How does a binder grip a surface crowded with charge? This site on the Eubacteriales nucleoid-associated protein SAMN02910456_02322 scatters a few hydrophobic side chains among glutamates, arginines and a lysine, across both helices and strands. Charged groups are comfortable in water, so a nanobody that covers them must offer something in return. All structures and effects described here come from computation, and none from experiment.

The target sequence: MGKNFRGGYGNMGGMGNMGNLMAQAQKMQKQLEITQQEIKELRIEGTAGGGQVKIILGGDHKIYNMEIAKEVIDPEDPEMLADLITAAYNQASEALEAESTERMNKVTGGVKMPF

The starting nanobody: EVQLVESGGGLVQPGGSLRLSCAASGRNFSTYTMAWYRQAPGKGRELVAGITSDGNTKYADSVKGRFTISRDNAKNTLYLQMNSLRPEDTAVYYCAAAEIIATTDSIFREDYFTYWGQGTLVTVSS

Folding the sequences together gives this model.
Amino acid sequence: MGKNFRGGYGNMGGMGNMGNLMAQAQKMQKQLEITQQEIKELRIEGTAGGGQVKIILGGDHKIYNMEIAKEVIDPEDPEMLADLITAAYNQASEALEAESTERMNKVTGGVKMPF
Amino acid sequence: EVQLVESGGGLVQPGGSLRLSCAASGRNFSTYTMAWYRQAPGKGRELVAGITSDGNTKYADSVKGRFTISRDNAKNTLYLQMNSLRPEDTAVYYCAAAEIIATTDSIFREDYFTYWGQGTLVTVSS
Repeated sequence: MGKNFRGGYGNMGGMGNMGNLMAQAQKMQKQLEITQQEIKELRIEGTAGGGQVKIILGGDHKIYNMEIAKEVIDPEDPEMLADLITAAYNQASEALEAESTERMNKVTGGVKMPF
Repeated sequence: EVQLVESGGGLVQPGGSLRLSCAASGRNFSTYTMAWYRQAPGKGRELVAGITSDGNTKYADSVKGRFTISRDNAKNTLYLQMNSLRPEDTAVYYCAAAEIIATTDSIFREDYFTYWGQGTLVTVSS
């Protein structure tokens, strides 16, 4: 009797409940894959200097466009332009991370941690 | 994945009006930048009007004051109200969408748009 009941005690309230948990896990895994692909296709505009530098950052972390106003191009001060480009990129990167997190949270129902 | 379906095209007399609709499928519609493009016979495709996720709009100079772009995020629908139509407005009109989060009008370049409808023909005939 004990050998068979170890298997019975291990059952999680019948086969229907175990099947439902597996189906939910498979659905979540598929939705995570779809969401990760959508995030790769996402584009985020970052700006600095009141819009004088604009960058389009992709969800794949590549820069897809950069616009620099002529007014911030100064051969005597290349560090100012570099700082503006850095700021525009970092703003876009932070916004990308926030949007990625929000979309992933919608899929997991707010469960961010494995525990 | 987004699917876009245009409707409302047709034949109209000069000075007339049409309202185009674009039904969007998929999720995250409220985050999309949306636009109407048009292509006349023998010409390249050009921006007509665009609208960001937060409602900022851009219009081609040739349609300012005559056309109005709008969106209804609850219905996942983009609109183009076209008034005072002219023969030069004759074209296939395309709905386009981009997953781009932005606050400026720099984002209405054609190559930023990844989702396109099949188009609806507008003919303005004298």

Numbering runs sequentially along each chain, without an antibody scheme. In the starting model, the binder's CDR3 loop pairs its backbone with the target strand from R43 to E45, while CDR1 reaches helical target residues T35, E38 and R103. Each swap is made on the working design, meaning the best one so far.

What happens with R27L+S106W? The pair is predicted to weaken binding. Beforehand, binder R27 forms a salt bridge with target E38 and a hydrogen bond with T35, while binder S106 hydrogen-bonds to target K54. Afterward, the nanobody cannot be placed reliably. Trading polar partners for hydrophobic bulk is a plausible cause, though neither swap is tested alone.

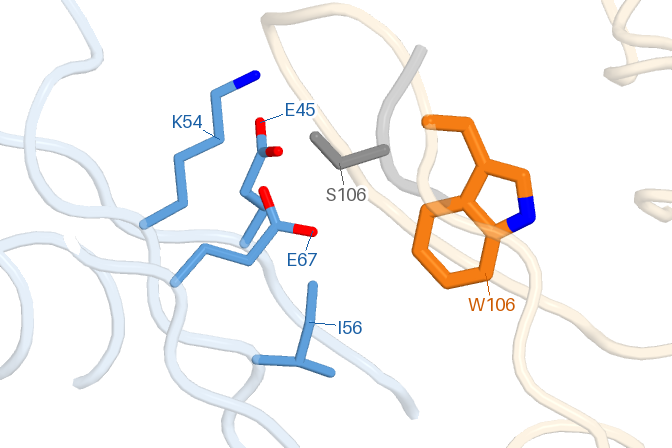
S106W near target E45, K54, I56 and E67, with the old side chain in gray, the new one in orange and target residues in blue. These views use one predicted model apiece and draw its polar contacts as dashes; the description keeps to bonds found in a majority of the models.

How does T104S+T114V fare? It is superior by the score and becomes the working design. Serine keeps both the backbone and side-chain hydrogen bonds that threonine makes to target E45, giving up only the packing. Binder V114 grazes target E41 and R43, where threonine has no lasting contact. Elsewhere, binder R109 settles against target N65, and binder T31 loses its hydrogen bond to target R103. These small shifts do not reveal which swap helps.

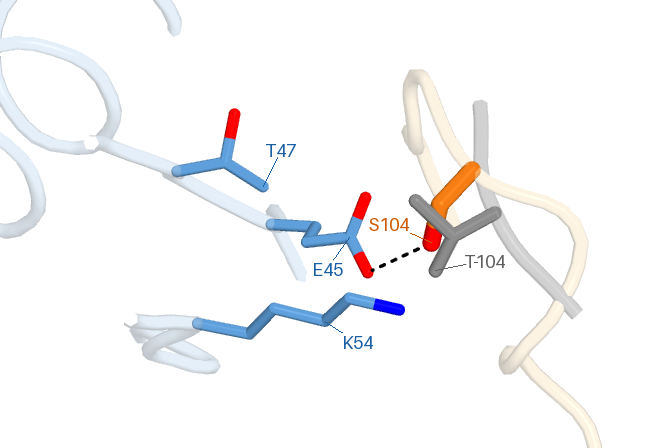
T104S beside target E45, T47 and K54.

What does I100D+I101N do? It is predicted to weaken binding greatly. In the working design, I100 rests on target R43, while I101 lies against target I44 and E99 and pairs its backbone with target R43 and E45. The variant has no dependable docked structure. Two polar side chains probably make poor substitutes for this hydrophobic packing, and both isoleucines stay.

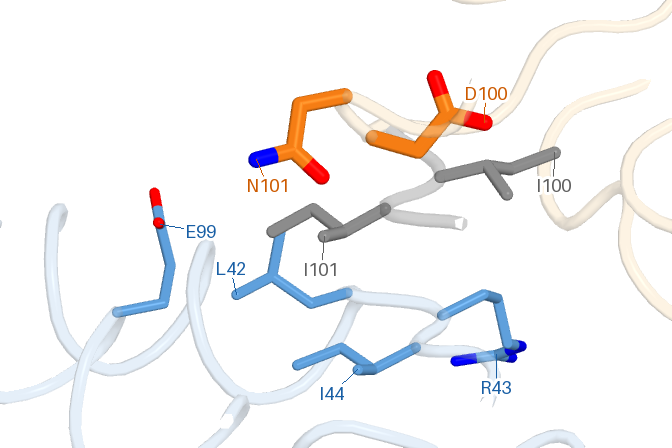
I100D+I101N laid onto the earlier design's pose, with target L42, R43, I44 and E99.

And I100F+S104K? This design is far inferior by the score. Phenylalanine extends the contact at position 100 from target R43 to E45 and I56 as well, but lysine only brushes target E45, without serine's hydrogen bonds. Those lost bonds may outweigh the added packing, although the ring could also be at fault. Placing a lysine near a glutamate does not guarantee a salt bridge.

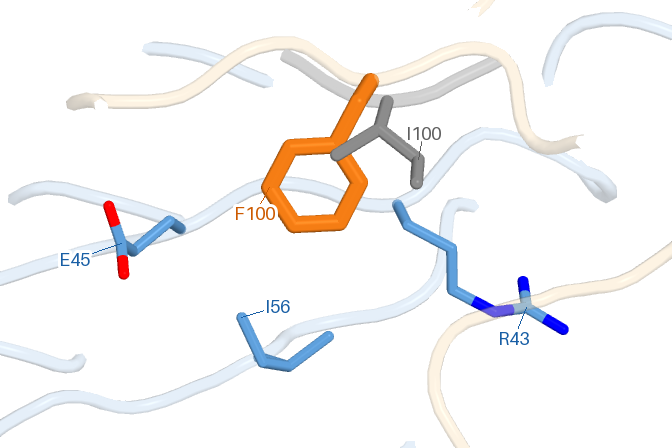
I100F with target R43, E45 and I56.

What comes of E99L in the binder? Predicted binding weakens. Leucine preserves the packing against target L42 and the backbone pairing with R43, and it adds contact with target E38. It cannot, however, reproduce glutamate's salt bridge to target R103. That charge pair seems worth more than the extra nonpolar contact, and the glutamate stays.

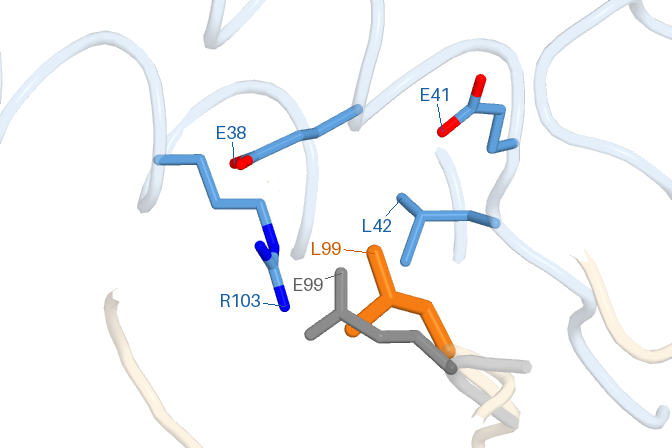
Binder E99L among target E38, E41, L42 and R103.

Where does I101D+Y112F land? Far below the working design by the score. The original I101 packs against target I44 and E99, and binder Y112 against target I56 and N65, but the variant yields no trustworthy arrangement. An aspartate facing a hydrophobic residue and a glutamate is a likely liability, though the loss of tyrosine's hydroxyl may contribute.

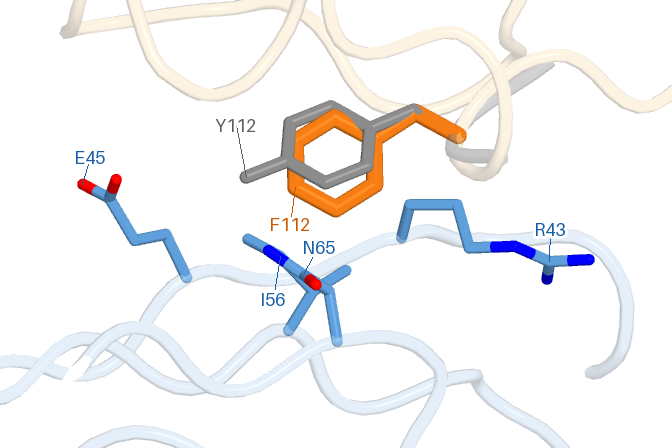
Y112F laid onto the earlier design's pose, near target R43, E45, I56 and N65.

What about Y115Q? This single swap is predicted to weaken binding sharply. Tyrosine both hydrogen-bonds to target E41 and leans against it, whereas with glutamine the placement of the nanobody becomes uncertain. Glutamine can form hydrogen bonds too, so that ability alone appears insufficient here.

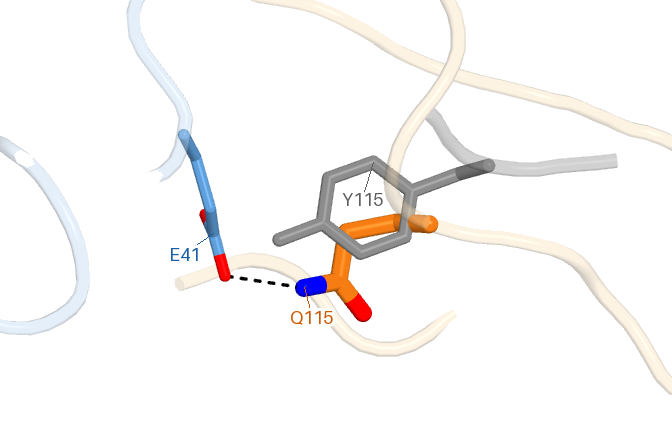
Y115Q next to target E41.

How does I100D behave on its own? It is far inferior by the score. Isoleucine packs against target R43, and the aspartate version gives no reliable complex. An acid might look like a natural partner for arginine, but arginine also has a hydrocarbon stem, which may be what this position uses. This swap alone could account for the poor showing of I100D+I101N.

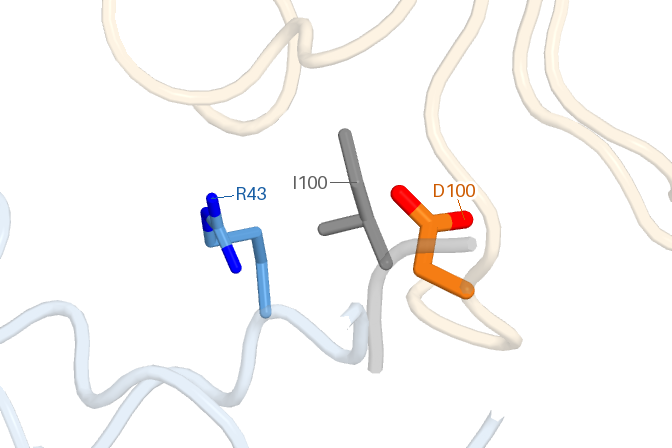
I100D laid onto the earlier design's pose, beside target R43.

What does Y115K bring? It is predicted to strengthen binding and joins the working design. Lysine replaces tyrosine's hydrogen bond and packing with a salt bridge to target E41. Binder Y112 also gains a backbone hydrogen bond to target R43 and contact with target Y64. Position 115 seems to work with an aromatic ring and better with a positive charge, while glutamine offers neither.

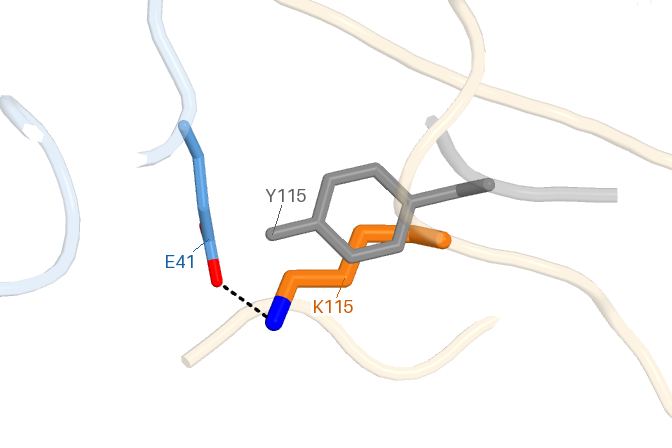
Y115K next to target E41.

How does S106D compare? It is superior by the score, so it too is carried forward. Serine at this stage only skims target E67, and aspartate puts a negative charge close to that same glutamate. Like charges should repel, so the contacts do not explain the gain.

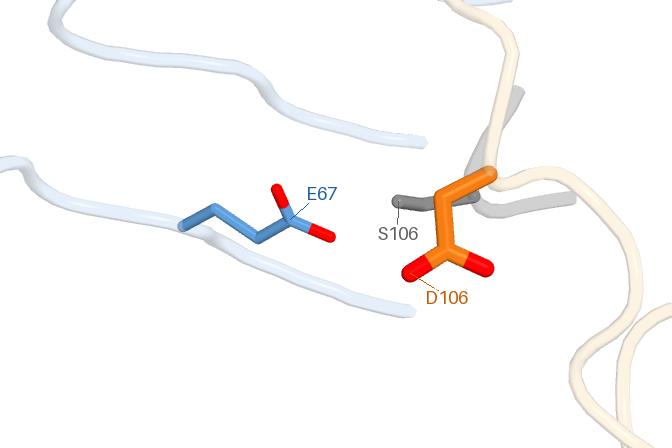
S106D near target E67.

What follows from R109S? Binding is predicted to weaken. Arginine lies against target N65, while serine finds no stable partner. Binder I100 and Y112 also lose their contacts with target R43, despite new packing of binder R27 on target I34 and binder V114 on target R43. A long side chain at 109 may help keep the loop seated.

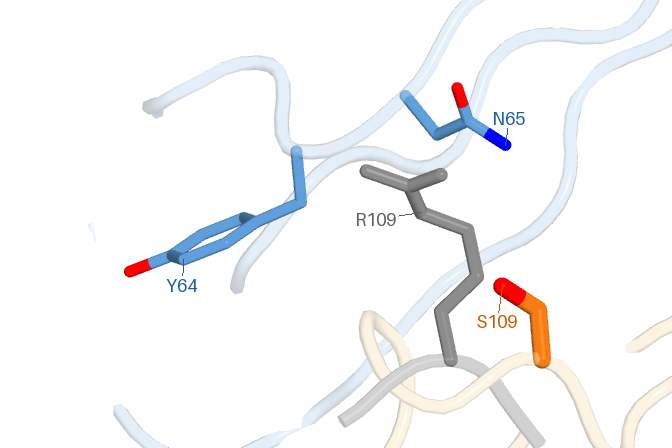
R109S with target Y64 and N65.

What is the effect of R27K+Y112W? The design is inferior by the score. Lysine retains the salt bridge to target E38 and adds packing there. Tryptophan keeps target I56 and reaches E45, but gives up tyrosine's contacts with target R43, Y64 and N65, and binder R109 slips off N65 too. The larger ring is the likelier culprit, though the pairing leaves that unproven.

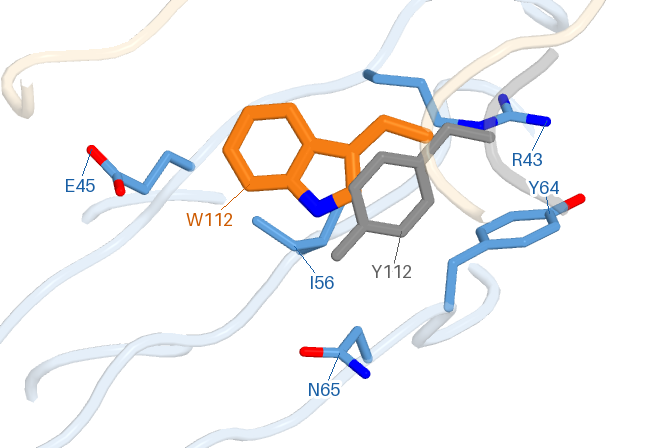
Y112W among target R43, E45, I56, Y64 and N65.

And D111E? The score is essentially unchanged, and the working design keeps aspartate. Either acid makes only glancing contact with target R43 and Y64, so an extra methylene probably has little to act on.

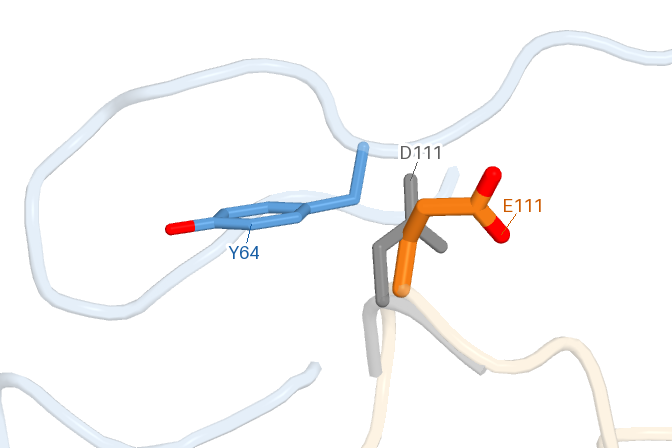
D111E beside target Y64.

How does I101H turn out? It is predicted to weaken binding. Histidine maintains the backbone pairing with target R43 and E45 and the packing against target I44 and E99, but binder S104 loses its backbone hydrogen bond to target E45. The flat, more polar ring may fit less well than isoleucine and disturb the loop farther along.

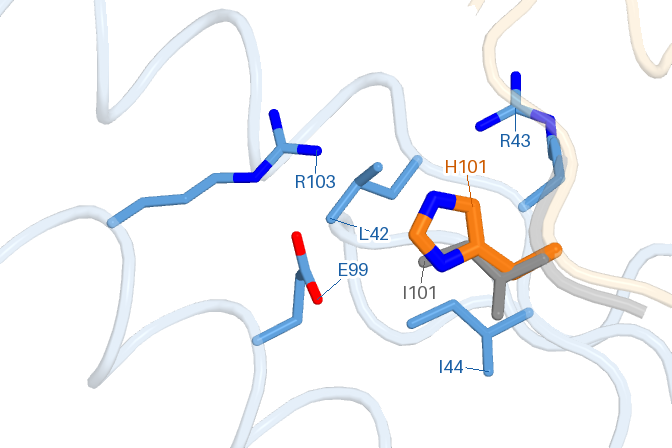
I101H surrounded by target L42, R43, I44, E99 and R103.

What happens with R109K? Predicted binding holds about level, and arginine stays. Lysine exchanges the packing on target N65 for a hydrogen bond to the backbone of target Y64. Set beside the serine result, this suggests that either long, positively charged side chain can serve.

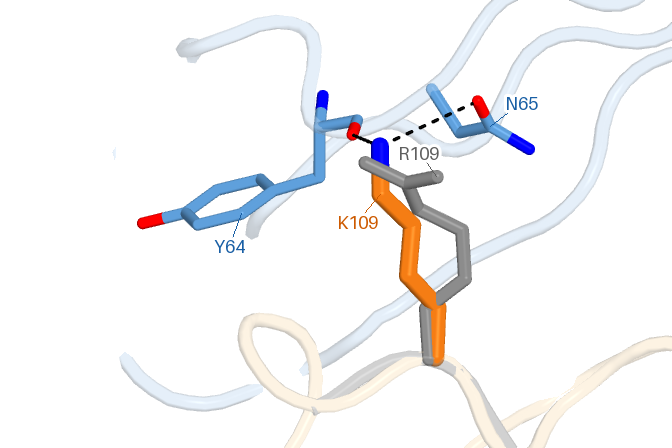
R109K with target Y64 and N65.

The best design overall carries T104S+S106D+T114V+Y115K. It is far superior to the start by the score, and its interface is modelled with confidence.

Its sequence: EVQLVESGGGLVQPGGSLRLSCAASGRNFSTYTMAWYRQAPGKGRELVAGITSDGNTKYADSVKGRFTISRDNAKNTLYLQMNSLRPEDTAVYYCAAAEIIATSDDIFREDYFVKWGQGTLVTVSS

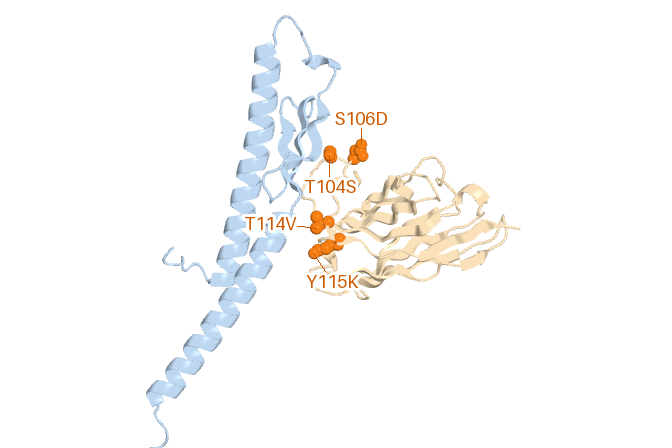
The whole final complex, with the target in pale blue, the binder in pale orange and the side chains that differ from the start as orange spheres.

For this target, the predictions favor a CDR3 whose backbone pairs with the R43 to E45 strand, supported by isoleucines at binder positions 100 and 101 and a small hydroxyl side chain at 104. Around that core, they favor matched charges: binder E99 with target R103, binder K115 with target E41, and a basic residue at 27 with target E38. Tyrosine at binder 112 and a long basic residue at 109 cover the target's Y64 and N65. The score also prefers aspartate at 106, for unclear reasons, while V114 is supported only together with S104.

The changes to avoid, by the same predictions, are an acid at 100, polar replacements at 101, leucine in place of the acid at 99, serine at 109 and glutamine at 115. Larger side chains at 104, 106 and 112 also look risky, though each appears only alongside another swap.